# Minibinder design against tRNA-uridine aminocarboxypropyltransferase

The target is tRNA-uridine aminocarboxypropyltransferase from Alteromonas aestuariivivens.

Target sequence: MKLREYCLRCRYPRSTCVCDHISKLTSPVKLIILQHPDEVGQAKNTARLVALCCPQVQIFVGRNSDDFAQCRQITEKTEAGLIYPSAHSLPLEEHKESLPPKRAGALIFLDASWRKSRALWMANPWLHTLPQWHFARPPQSQYRIRHTRLKHSLSTIEAVAYTLAEGYQINSGPLLGALNALQSHWKGPKSHQR

Starting binder: MSRRERERRYEYRRRELLEFAAEEIREFRERIREFRKALKSDKSSPEELEDKIEDLEDYIEDIRLARRLLKALRRIRKRR

All structures and binding changes here are computed predictions, not measurements.

## F20R and D58Y

The starting binder is the first parent. Its F20, in helix 1, rests against target R118, A119 and M122, while D58, in helix 2, grazes target R115 and K116. What F20R and D58Y do, basically, is sharply reduce predicted binding. The candidate has no reliable pose and is dropped. Arginine probably suits this arginine-flanked, nonpolar patch poorly, though D58Y may contribute.

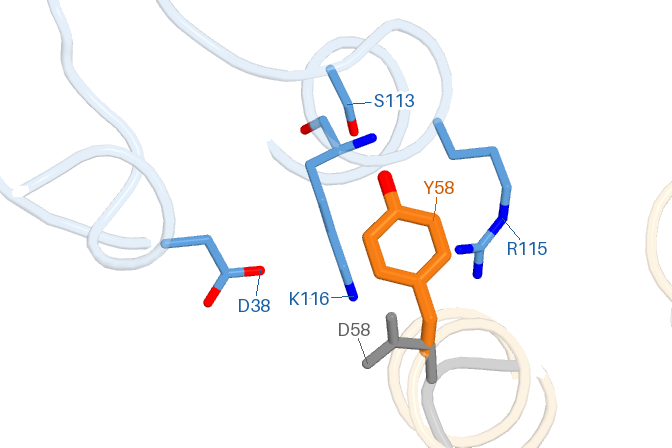
D58Y overlaid on the parent's pose near target R115 and K116, with the old side chain gray, the new one orange and target residues blue. Only one of the repeated predictions is pictured each time, with dashes for its possible hydrogen bonds; the text follows the consensus of the predictions, so the two can differ.

## E16D and L17V

In helix 1, E16 hydrogen-bonds to target W121, and both E16 and L17 lie against target M122. If we introduce E16D and L17V, we see looser predicted binding, so the parent stays. V17 still meets M122, but D16 only brushes it and loses the hydrogen bond, suggesting that aspartate is too short.

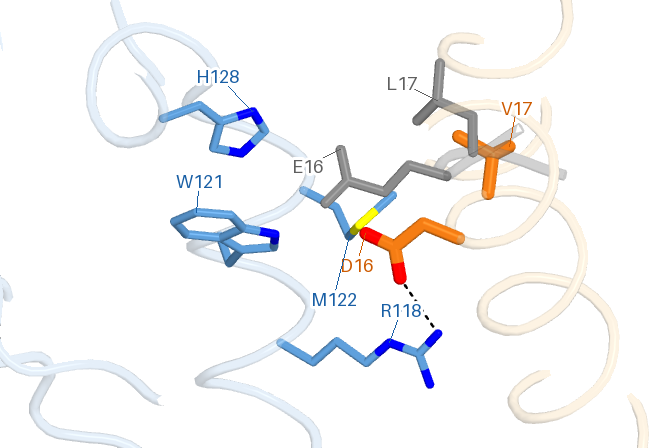
E16D and L17V beside target W121 and M122.

## F20Y and D55E

F20 covers target R118, A119 and M122, while D55, in helix 2, has no lasting partner. F20Y with D55E is worth a look, because it improves predicted binding. Y20 keeps R118 and M122, and E55 forms a salt bridge with target R149. Glutamate's reach or the more polar ring could be responsible. This candidate becomes the parent.

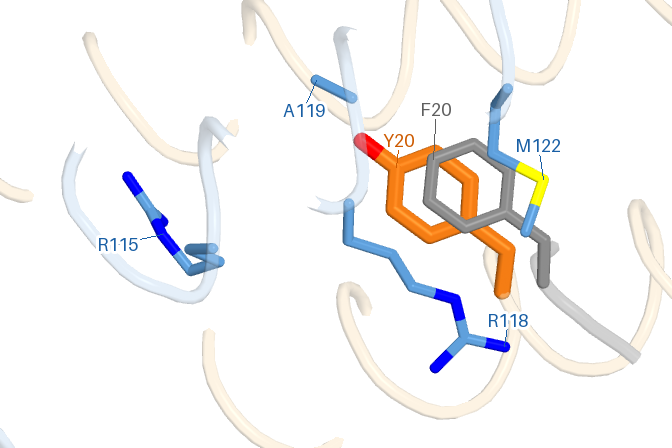
F20Y among target R115, R118, A119 and M122.

## L65H and L69N

In helix 2, L65 sits against target A119 and A123, and L69 against target M122 and A123. Introducing L65H and L69N greatly lowers predicted affinity. No dependable pose emerges, and the parent stays. Polar side chains are probably costly to bury against alanine and methionine.

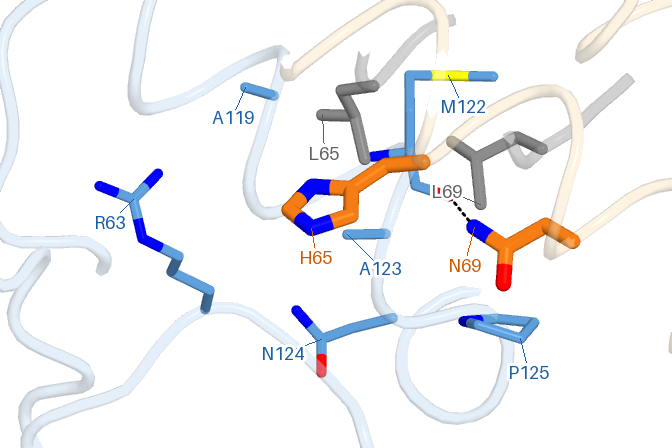
L65H and L69N near target A119, M122 and A123.

## E16A and Y20R

E16 hydrogen-bonds to target W121 and touches M122, while Y20 lies on target R118 and M122. The binder with E16A and Y20R is a much weaker predicted hit than the parent and is discarded. Its placement is uncertain. A second setback with R20 suggests that the site prefers a ring, although alanine also removes E16's polar group.

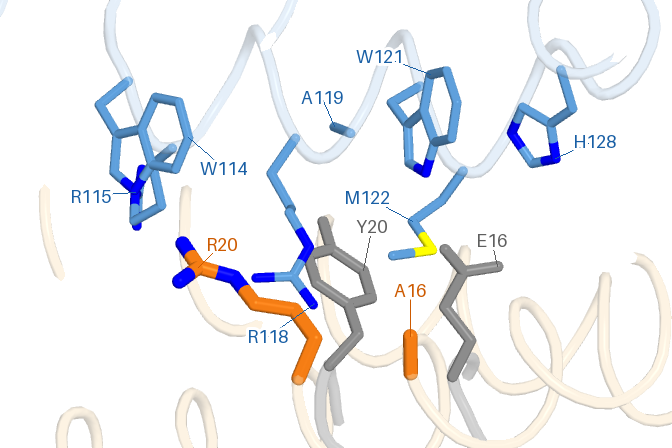
E16A and Y20R overlaid on the parent's pose near target R118, W121 and M122.

## E16D and L69V

E16 reaches target W121 and M122, and L69 meets target M122 and A123. E16D with L69V is evaluated for predicted binding, and the call is strongly unfavorable. The candidate cannot be placed reliably, so the parent stays. Shortening both side chains may leave M122 poorly covered.

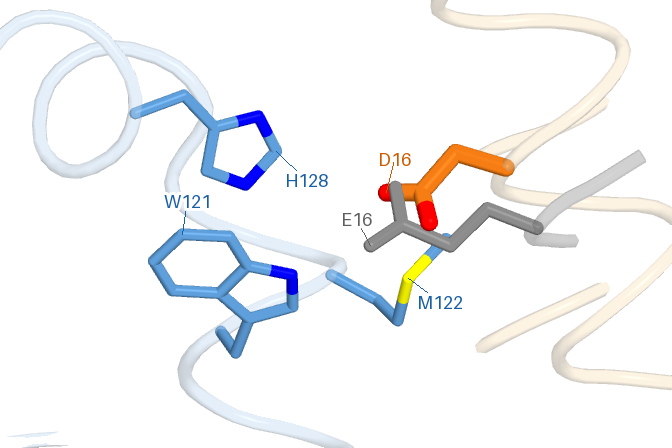
E16D near target W121, M122 and H128.

## E23D and Y59I

E23, in helix 1, forms a salt bridge with target R118, and Y59, in helix 2, leans on target R115. What E23D and Y59I do is boost predicted binding. D23 keeps the bridge and now also nestles against R118, while I59 retains R115. Binder E55 settles against target R149, and binder D62 against R115. Smaller side chains may allow a closer fit, though neither edit is isolated. Both carry forward.

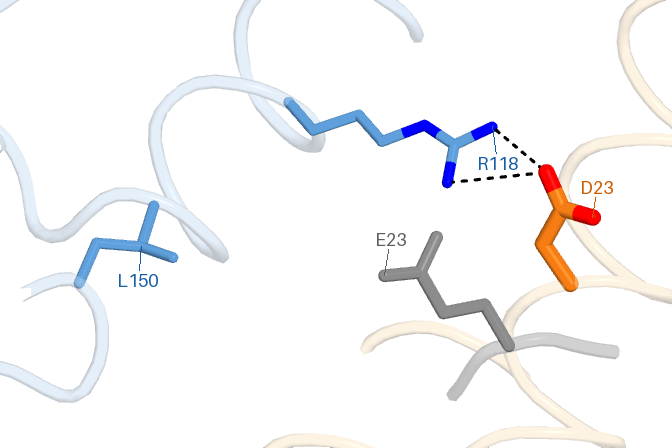
E23D beside target R118 and L150.

## R13K and E27K

In helix 1, R13 hydrogen-bonds to the backbone of target M122 and rests on P125, while E27 skims target R115. With R13K and E27K, we see far looser predicted binding, and the parent stays. There is no trustworthy pose. Lysine may not reproduce arginine's hydrogen bond, and K27 could repel R115.

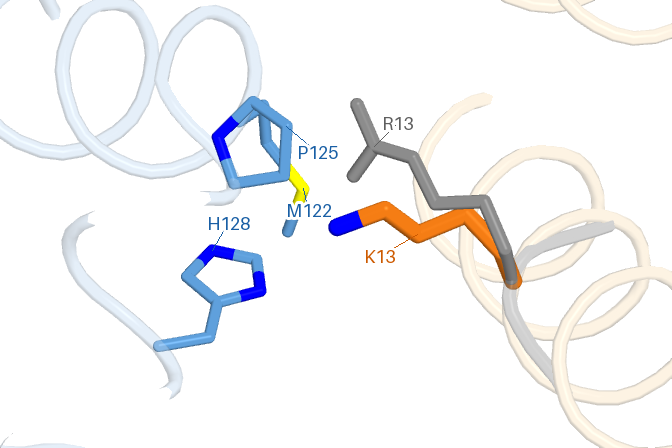
R13K overlaid on the parent's pose near target M122, P125 and H128.

## E16Q and R29L

In this parent, E16 simply lies against target M122, and R29, also in helix 1, has no stable target contact. E16Q with R29L is worth a look, because it hardly moves predicted binding. Q16 keeps M122, L29 stays unengaged, and binder E55 no longer rests on target R149. Length seems to matter more than charge at position 16. The parent is retained.

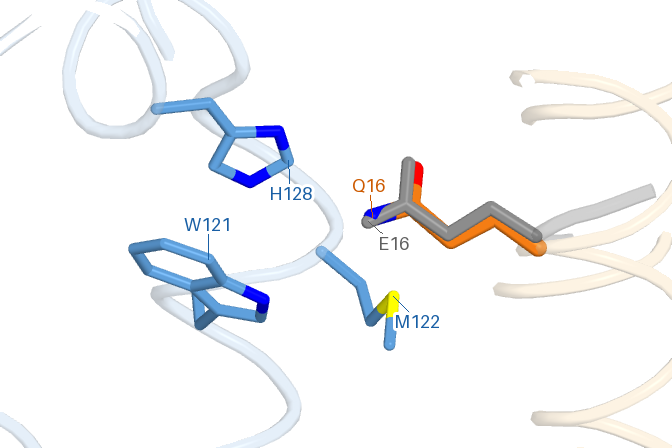
E16Q beside target W121, M122 and H128.

## E16T and E24D

E16 touches target M122, and E24, in helix 1, forms salt bridges with target R115 and R118. Introducing E16T and E24D sharply lowers predicted affinity. The candidate lacks a credible pose and is dropped. D24 keeps the charge, so lost reach at either position is a plausible cause.

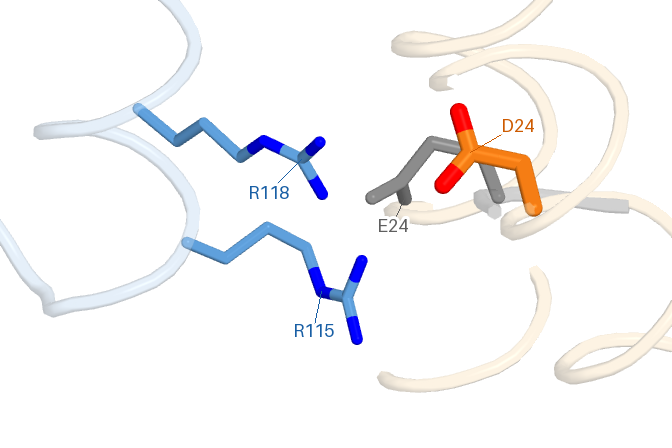
E24D overlaid on the parent's pose near target R115 and R118.

## L17M and L65V

L17 now only grazes target M122, while L65 covers target A119 and A123. The binder with L17M and L65V is a far weaker predicted hit, so the parent stays. Its binding mode is unresolved. Valine may be too short to fill the space over the alanines, though M17 could share the blame.

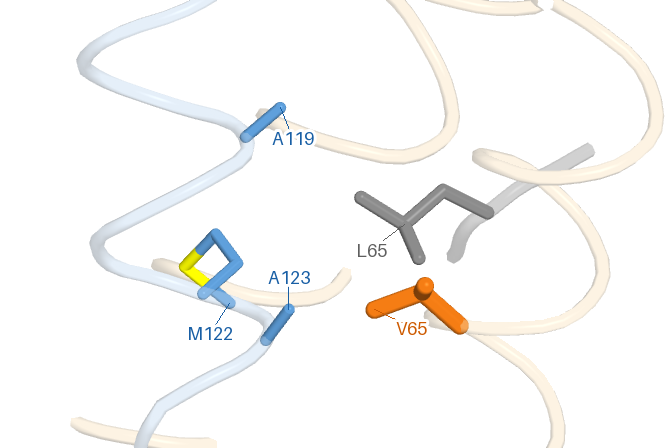
L65V near target A119, M122 and A123.

## E16Q and Y20F

E16 lies on target M122, and Y20 on target R118 and M122. For E16Q with Y20F, the call on predicted binding is unfavorable, and the parent stays. F20 regains target A119, but Q16 only brushes M122 and binder E55 stops resting on target R149. Since E16Q was tolerated earlier, tyrosine is probably the better ring, although no contact explains what its hydroxyl adds.

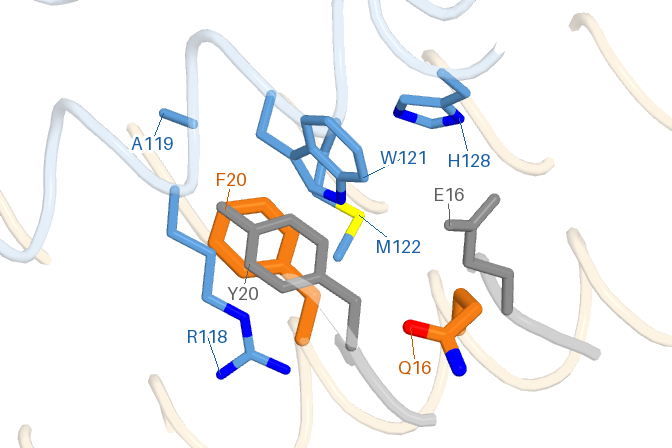
E16Q and Y20F near target R118, A119, W121 and M122.

## R13M and D23Q

R13 engages the backbone of target M122 and lies on P125, while D23 pairs with target R118. What R13M and D23Q do is reduce predicted binding. M13 shifts to target H128, which binder Y12 also touches and hydrogen-bonds to. Q23 stays against R118 with a neutral hydrogen bond. These contacts apparently cannot replace the backbone bond and salt bridge. The parent stays.

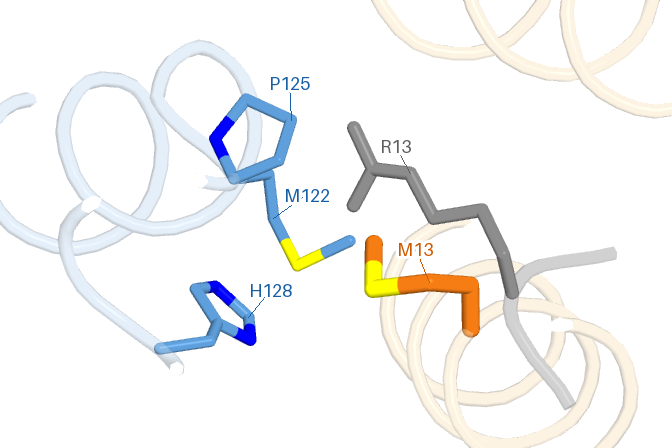
R13M near target M122, P125 and H128.

## E24D and I59Y

E24 bridges target R115 and R118, and I59 rests against R115. If we introduce E24D and I59Y, we see much looser predicted binding and keep the parent. Y59 still meets R115, but D24 scarcely reaches it and loses both bridges. New polar contacts, including binder E16 with target W121 and binder E61 with target R63, do not compensate. Position 24 probably needs glutamate's length, though restoring Y59 may also cost something.

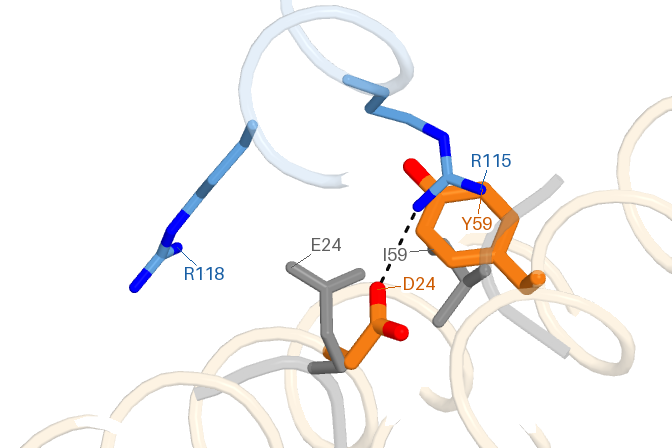
E24D and I59Y beside target R115 and R118.

## E27D and I59L

E27 skims target R115, and I59 lies against it. E27D with I59L is worth a look, because it impairs predicted binding. D27 gains a salt bridge with R115 and L59 keeps its contact, while binder E55 stops resting on target R149. The contacts do not clearly explain the decline, but leucine's different branching may fit less well. The parent stays.

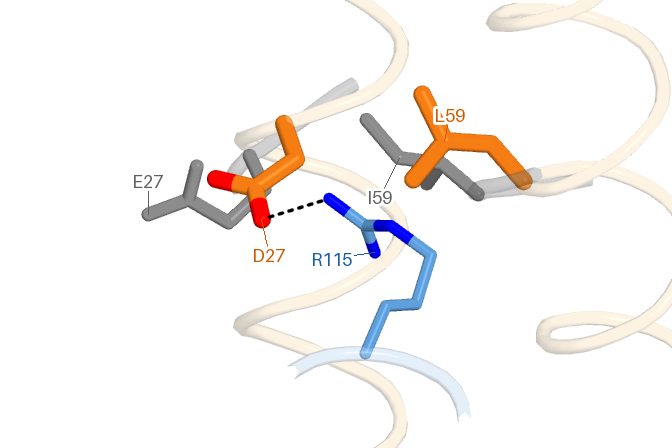
E27D and I59L beside target R115.

## E27D and K52Y

E27 only brushes target R115, and K52, in helix 2, has no persistent target contact. Introducing E27D and K52Y raises predicted affinity, and both carry forward. D27 bridges to R115. Binder E55 trades its contact with target R149 for a bridge to R115, while binder D62 loses its own R115 bridge and binder R31 comes near that like charge. Y52 stays off the target. Rearranged charge pairing may help, as may removing a lysine. The result also points to I59L as the previous candidate's likely liability.

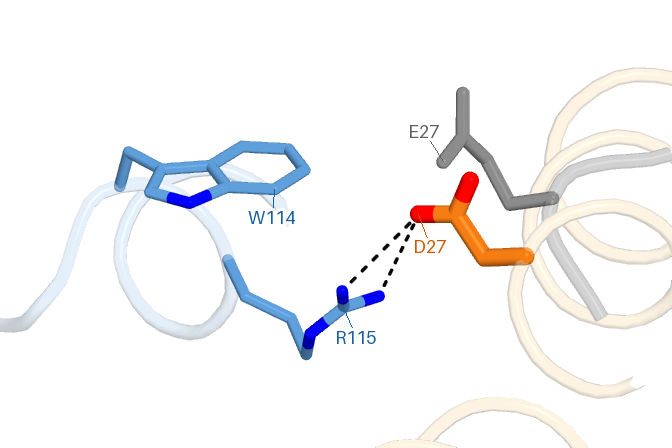
E27D beside target W114 and R115.

## E11L and E16Q

E11, in helix 1, has no regular target partner, and E16 rests on target M122. The binder with E11L and E16Q is a predicted hit comparable to the parent, which stays. L11 remains unengaged, Q16 keeps M122, and binder R13 picks up target P125. Again, position 16 seems not to need its charge.

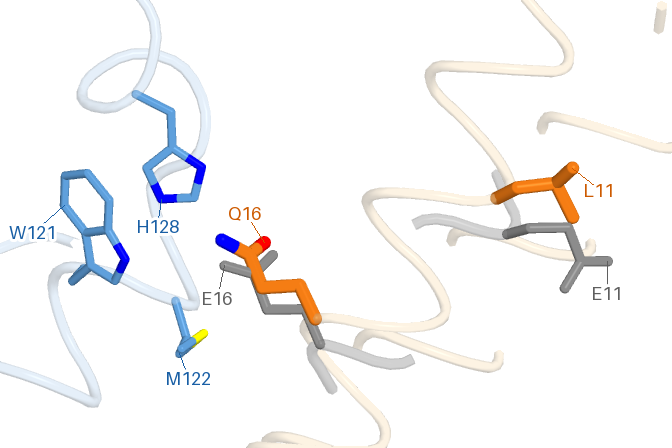
E11L and E16Q with target W121, M122 and H128.

## The final design

The best design carries F20Y, E23D, E27D, K52Y, D55E and Y59I. It is predicted to bind far better than the start, with a confidently modelled interface.

Final binder: MSRRERERRYEYRRRELLEYAADEIRDFRERIREFRKALKSDKSSPEELEDYIEELEDIIEDIRLARRLLKALRRIRKRR

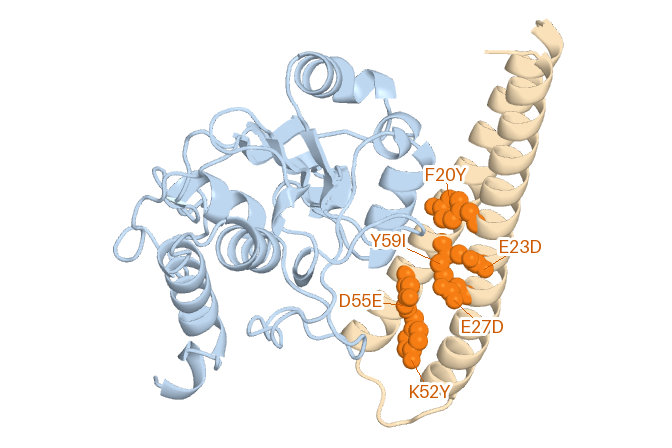
The final complex, with the target pale blue, the binder pale orange and side chains changed from the start as orange spheres.

## What the target wants

The predictions favor nonpolar cover over target A119, M122 and A123, surrounded by polar partners. Binder L65 and L69 provide that cover, together with an aromatic ring at position 20, preferably tyrosine, against target R118 and M122. Position 16 suits glutamate or the similarly long glutamine, and R13 supplies a hydrogen bond to the M122 backbone.

The target's basic patch favors acids of suitable length. Binder D23 pairs with R118; E24, D27 and E55 pair with R115; and E61 and D62 pair with K116. Isoleucine is the favored residue at binder position 59, against R115.

The predictions argue against arginine at binder position 20, smaller or polar residues at 65 and 69, shortening 16 or 24, replacing R13, and adding positive charge near target R115. Leucine at 11 or 29 brings no evident gain. Because every candidate pairs two edits, these preferences remain inferences.